# Substitutions in an antibody Fv against archaeal SRP19

The surface this antibody covers on the archaeal signal recognition particle 19 kDa protein (SRP19) is largely helical and rich in lysine and arginine, with acidic and hydrophobic side chains between them.

Target: MRITLYSEYFNEKNSRRLGRKINQKAAKNFTNEKLESILRDLKINFSTRKGAYPRTFYNESVIYDIESEIRKSSLIKIIERRLS

Starting Fv: VH: QVQLTESGPGLVAPSQSLSITCTVSGFSLTRYYVHWVRQPPGKGLEWLVVIKYDGNAAYNSALKSRLSISKDNSKSQVFLKMNSLQTDDTAMYYCARIIYMDYWGQGTTLTVSS VL: DIELTQSPATLSVTPGDSVSLSCRASQSVEVDLHWYQQKSHESPRLLIKYIDRRESGIPSRFSGSGSGTDFTLSINSVETEDFGMYFCQQSYSTPYTFGGGTKLEIK

All structures here are predicted, and every binding outcome is computed from them, not measured. Binder residues are marked VH or VL and numbered sequentially along each chain; unmarked residues are the target's.

## Step 1: VH I99E and VH Y100F

Problem: In CDR-H3, VH I99 touches R82 and makes a backbone hydrogen bond to D41. VH Y100 lies against L42 and K43, hydrogen-bonding to the L42 backbone. Is VH I99E with VH Y100F predicted to improve on the start?

Solution: No, it is a large step backward, and the start is kept. The binder can no longer be placed reliably. A carboxylate near D41 may be unwelcome, but neither substitution is tested alone.

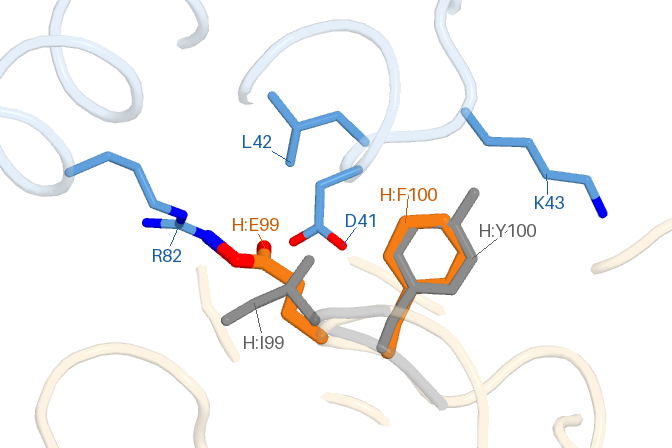
VH I99E and VH Y100F near D41, L42, K43 and R82, with old side chains gray, new ones orange and target residues blue. Only one of the repeated predictions is pictured each time, with dashes for its possible hydrogen bonds; some don't hold up in repeat predictions, and the text doesn't count them.

## Step 2: VL E30D and VL R53V

Problem: VL E30 (CDR-L1) forms a salt bridge with R81, and VL R53 (CDR-L2) rests on E69. Would adopting VL E30D and VL R53V improve predicted binding?

Solution: Yes, and both are carried forward. VL D30 keeps the bridge and also packs against R81, VL V53 still meets E69, and VH D102 gains packing against K43. The shorter acid may fit more snugly, though either substitution could be responsible.

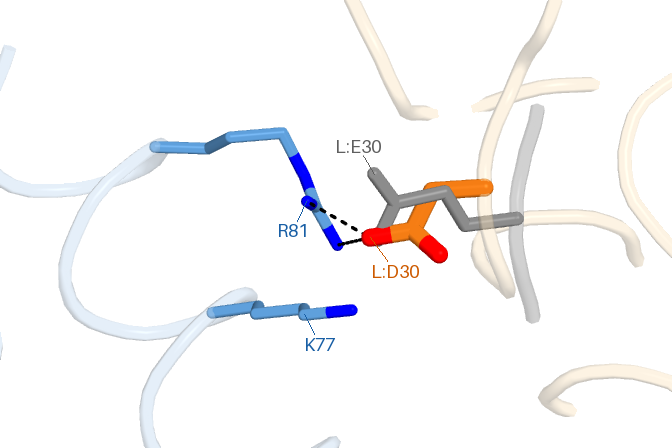
VL E30D near K77 and R81.

## Step 3: VH I98L and VL V53G

Problem: VH I98 (CDR-H3) sits against D41 and K43, and VL V53 against E69. Do VH I98L and VL V53G make the modelled association less stable?

Solution: Yes, much less stable, so both are dropped. Leucine reaches only K43, glycine loses E69, and the binder shifts, giving up packing on E33, R40 and D41. Either replaced side chain may help hold it in position.

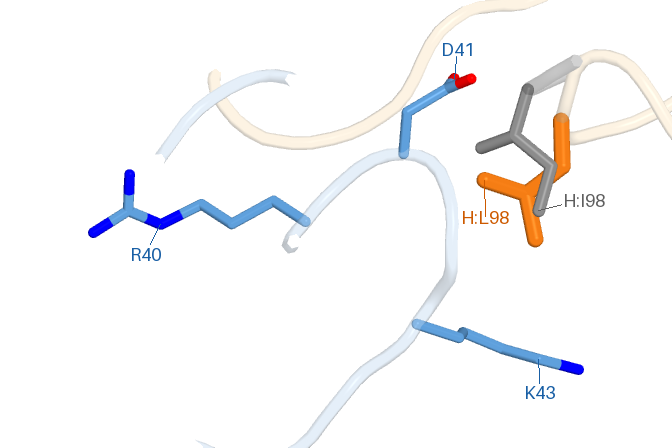
VH I98L near R40, D41 and K43.

## Step 4: VL S91D

Problem: VL S91 (CDR-L3) has no consistent target contact. Is VL S91D predicted to beat the best design so far?

Solution: No, it is a step backward, and serine stays. The aspartate gains a salt bridge and a backbone hydrogen bond with R82, and CDR-H1 gains contact with D41, while VH Y53 leaves target E33. These mostly favorable changes do not explain the result.

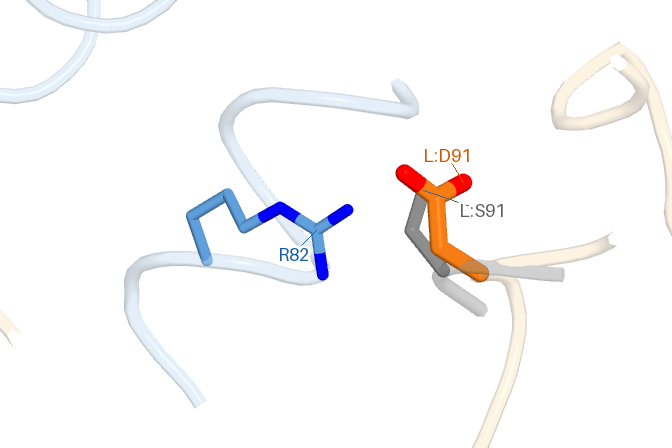
VL S91D near R82.

## Step 5: VL Y92Q

Problem: VL Y92 (CDR-L3) lies against R81. Would switching to VL Y92Q improve computed binding?

Solution: No, it is a large setback, and tyrosine stays. No dependable binding arrangement emerges. An aromatic ring probably offers arginine a broad face that glutamine cannot.

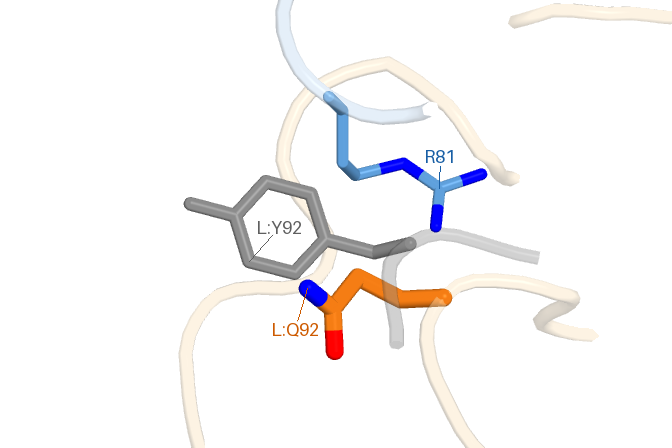
VL Y92Q near R81.

## Step 6: VH K52E

Problem: VH K52 (CDR-H2) makes no lasting contact with the target. Does VH K52E destabilize the predicted association?

Solution: No, it becomes more stable in the model, and the substitution is kept. VH E52 forms a salt bridge with K34, and VH Y33 gains a backbone hydrogen bond to D41. Reversing the charge likely turns repulsion from K34 into attraction.

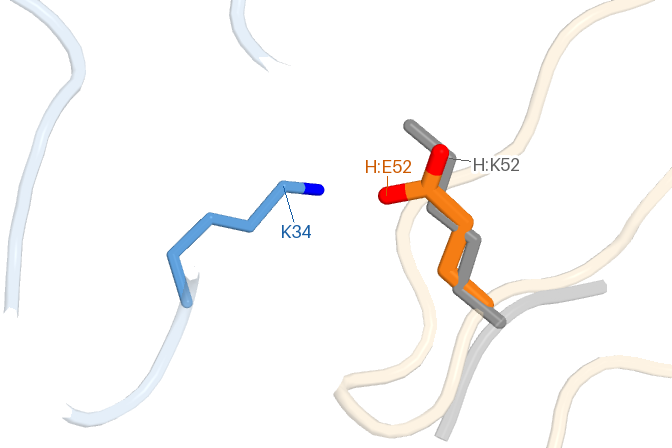
VH K52E near K34.

## Step 7: VH I98G

Problem: VH I98 contacts D41 and K43. Is VH I98G expected to improve on the best design so far?

Solution: No, it falls far behind and is discarded. The binder's placement becomes uncertain, plausibly because glycine removes the side-chain packing and loosens CDR-H3.

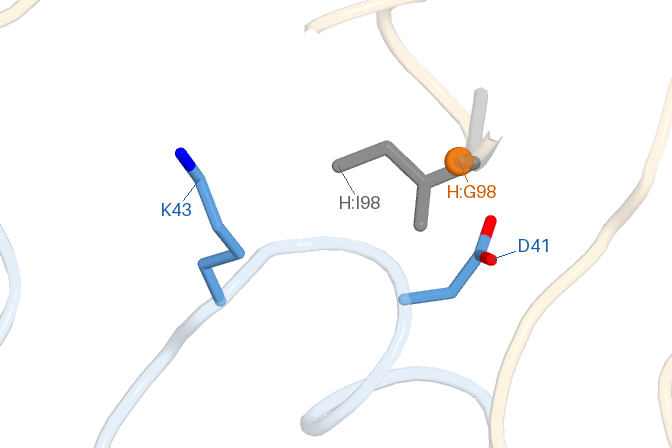
VH I98G laid onto the earlier design's pose, near D41 and K43.

## Step 8: VL D32N

Problem: VL D32 (CDR-L1) forms a salt bridge with R81. Would taking VL D32N improve predicted binding?

Solution: No, it is a severe setback, and aspartate stays. The complex has no reliable geometry. Asparagine is similar in size but neutral, which suggests that the charge matters.

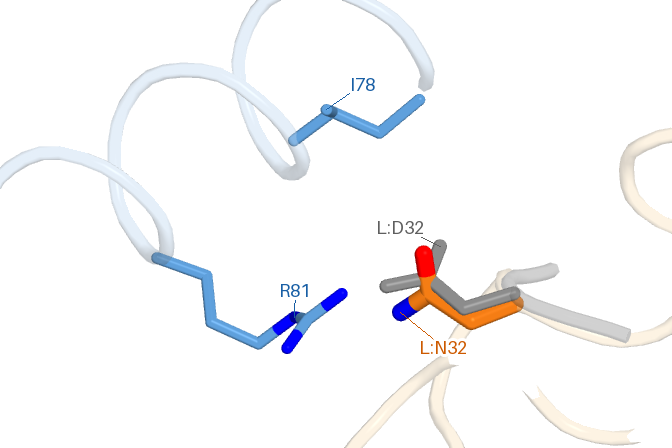
VL D32N near I78 and R81.

## Step 9: VH Y32F and VL S91D

Problem: VH Y32 (CDR-H1) only grazes R40 and D41, and VL S91 has no regular partner. Do VH Y32F and VL S91D weaken the modelled association?

Solution: Yes, greatly, and neither is kept. No clear binding mode remains. VL S91D was already unfavorable alone; losing the tyrosine hydroxyl may add to that, but the surrounding design has also changed since.

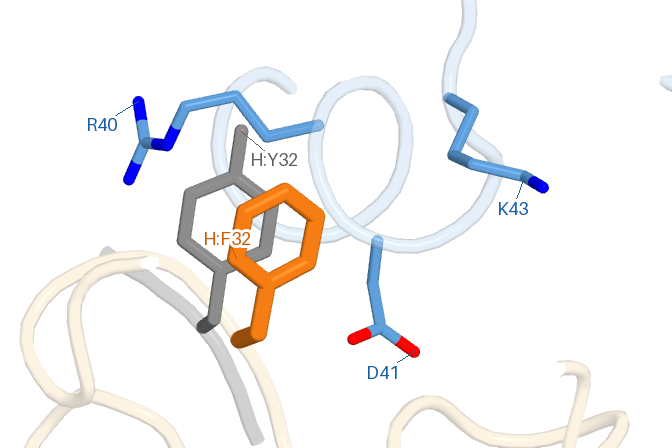
VH Y32F near R40, D41 and K43.

## Step 10: VH D102L

Problem: VH D102 (CDR-H3) packs against K43 and forms a salt bridge with it. Is VH D102L a predicted improvement?

Solution: No, it is a long step backward and is dropped. The binder finds no well-defined position, probably because leucine cannot balance the lysine's charge.

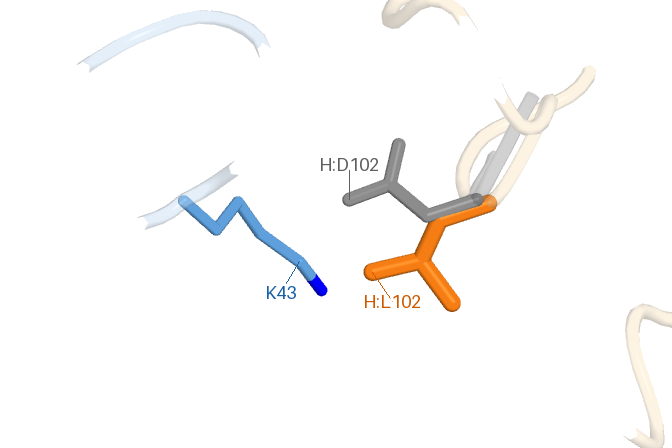
VH D102L laid onto the earlier design's pose, near K43.

## Step 11: VH D102Y

Problem: Would replacing that same partner of K43 through VH D102Y improve computed binding?

Solution: No, it is another large setback, so aspartate remains. Tyrosine touches K43 without a salt bridge, while the bridge from VH E52 to K34 and backbone hydrogen bonds to R40 and D41 disappear. Both replacements suggest that bulk cannot stand in for charge here.

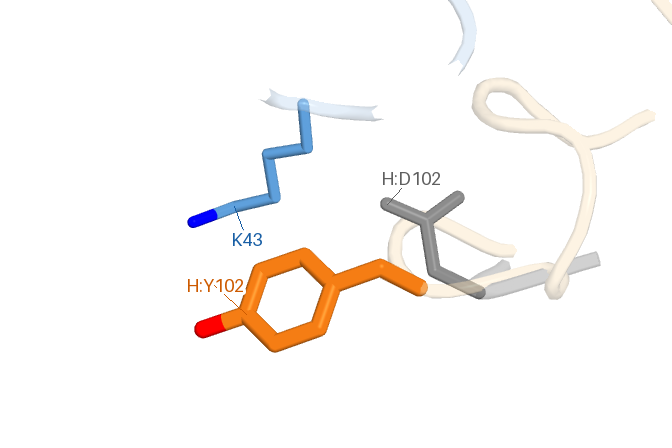
VH D102Y near K43.

## Step 12: VH R97N and VH I98V

Problem: In CDR-H3, VH R97 holds a positive charge close to K43, and VH I98 touches D41 and K43. Do VH R97N and VH I98V make the predicted association less stable?

Solution: Yes, and both are set aside. Asparagine loses touch with the target, and valine reaches only D41. VH H35 gains a hydrogen bond to D41, but CDR-H1 loses backbone bonds to R40 and D41. These losses may outweigh the relieved repulsion, though the two substitutions cannot be separated.

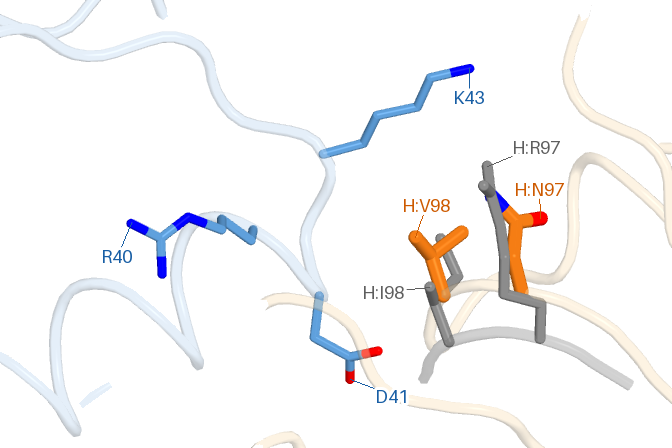
VH R97N and VH I98V near R40, D41 and K43.

## Step 13: VH R31S and VL D30T

Problem: VH R31 (CDR-H1) lies against like-charged R40 and makes a backbone hydrogen bond to it. VL D30 pairs with R81. Are VH R31S and VL D30T predicted to surpass the best design so far?

Solution: No, the result is roughly equal, and neither is adopted. Serine keeps the backbone bond, and threonine hydrogen-bonds to R81. Reduced repulsion may offset the lost salt bridge, or neither may matter much.

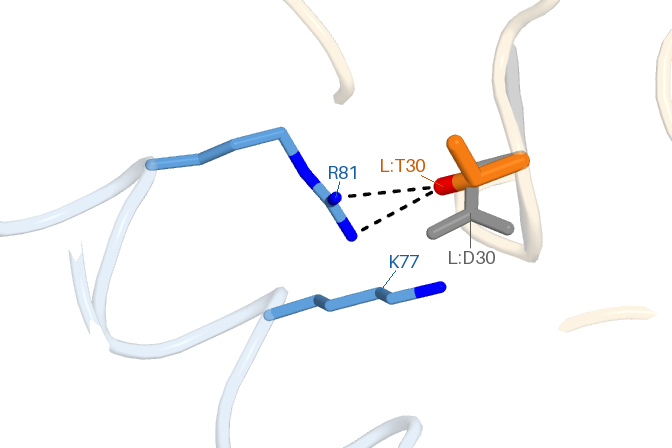
VL D30T near K77 and R81.

## Step 14: VH Y33E and VH Y100V

Problem: VH Y33 (CDR-H1) hydrogen-bonds to S37 and meets D41 through packing and a backbone bond. VH Y100 contacts L42 and K43. Would moving to VH Y33E and VH Y100V improve predicted binding?

Solution: Yes, and both are carried forward. VH E33 loses S37 but forms a salt bridge with R82, keeping its D41 contacts despite their shared charge. Valine touches only K43, while VH I99 now packs against L42 and bonds backbone to backbone with D41. The new bridge may drive the gain, but neither substitution is isolated.

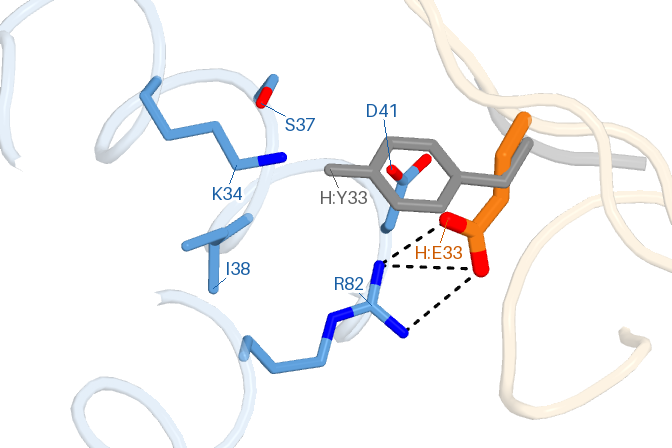
VH Y33E near K34, S37, D41 and R82.

## Step 15: VH I98L and VL D32L

Problem: VH I98 rests on D41 and K43, while VL D32 touches I78 and pairs with R81. Do VH I98L and VL D32L destabilize the computed association?

Solution: Yes, and neither is kept. Both leucines preserve the packing, but the salt bridge to R81 is lost. New hydrogen bonds from VL Y92 to R81 apparently fail to compensate, although VH I98L may carry its own cost.

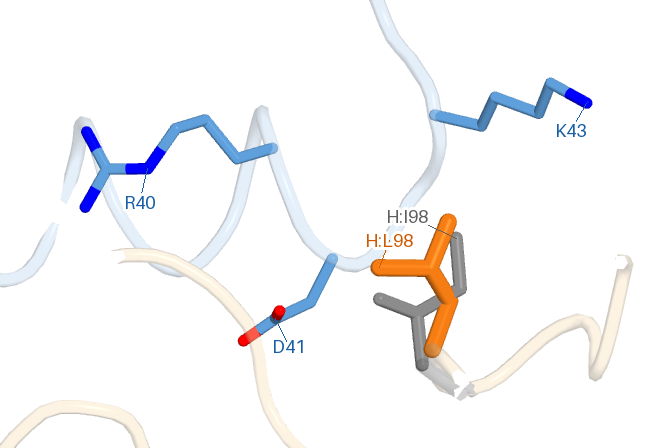
VH I98L near R40, D41 and K43.

## The resulting design

The overall best combines VH Y33E, VH K52E, VH Y100V, VL E30D and VL R53V. It is predicted to bind far better than the start, with a confidently modelled interface.

Final Fv: VH: QVQLTESGPGLVAPSQSLSITCTVSGFSLTRYEVHWVRQPPGKGLEWLVVIEYDGNAAYNSALKSRLSISKDNSKSQVFLKMNSLQTDDTAMYYCARIIVMDYWGQGTTLTVSS VL: DIELTQSPATLSVTPGDSVSLSCRASQSVDVDLHWYQQKSHESPRLLIKYIDVRESGIPSRFSGSGSGTDFTLSINSVETEDFGMYFCQQSYSTPYTFGGGTKLEIK

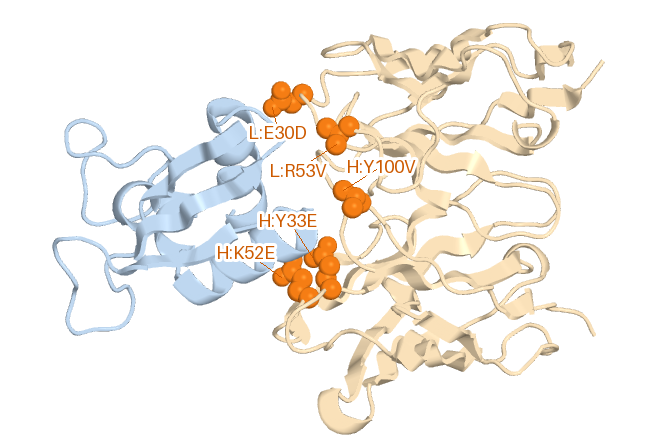
The final complex, with the target pale blue, the binder pale orange and side chains differing from the start as orange spheres.

## What this target wants

The predictions favor acids facing the target's basic residues: VH D102 and VL E55 at K43, VL D32 at R81, VH E52 at K34, and probably VH E33 at R82. They also favor isoleucine at VH 98 against D41 and K43, and an aromatic ring at VL 92 against R81. Backbone hydrogen bonds to R40 and D41, with VL Y50 against L42 and I70, round out the modelled core.

VH 31, VH 100, VL 30 and VL 53 appear to accept some smaller side chains, judging from paired substitutions. The predictions argue against neutralizing VH D102 or VL D32, stripping the side chain from VH I98, or removing the ring of VL Y92. They also disfavor aspartate at VL 91, where even a new salt bridge comes with a poorer design.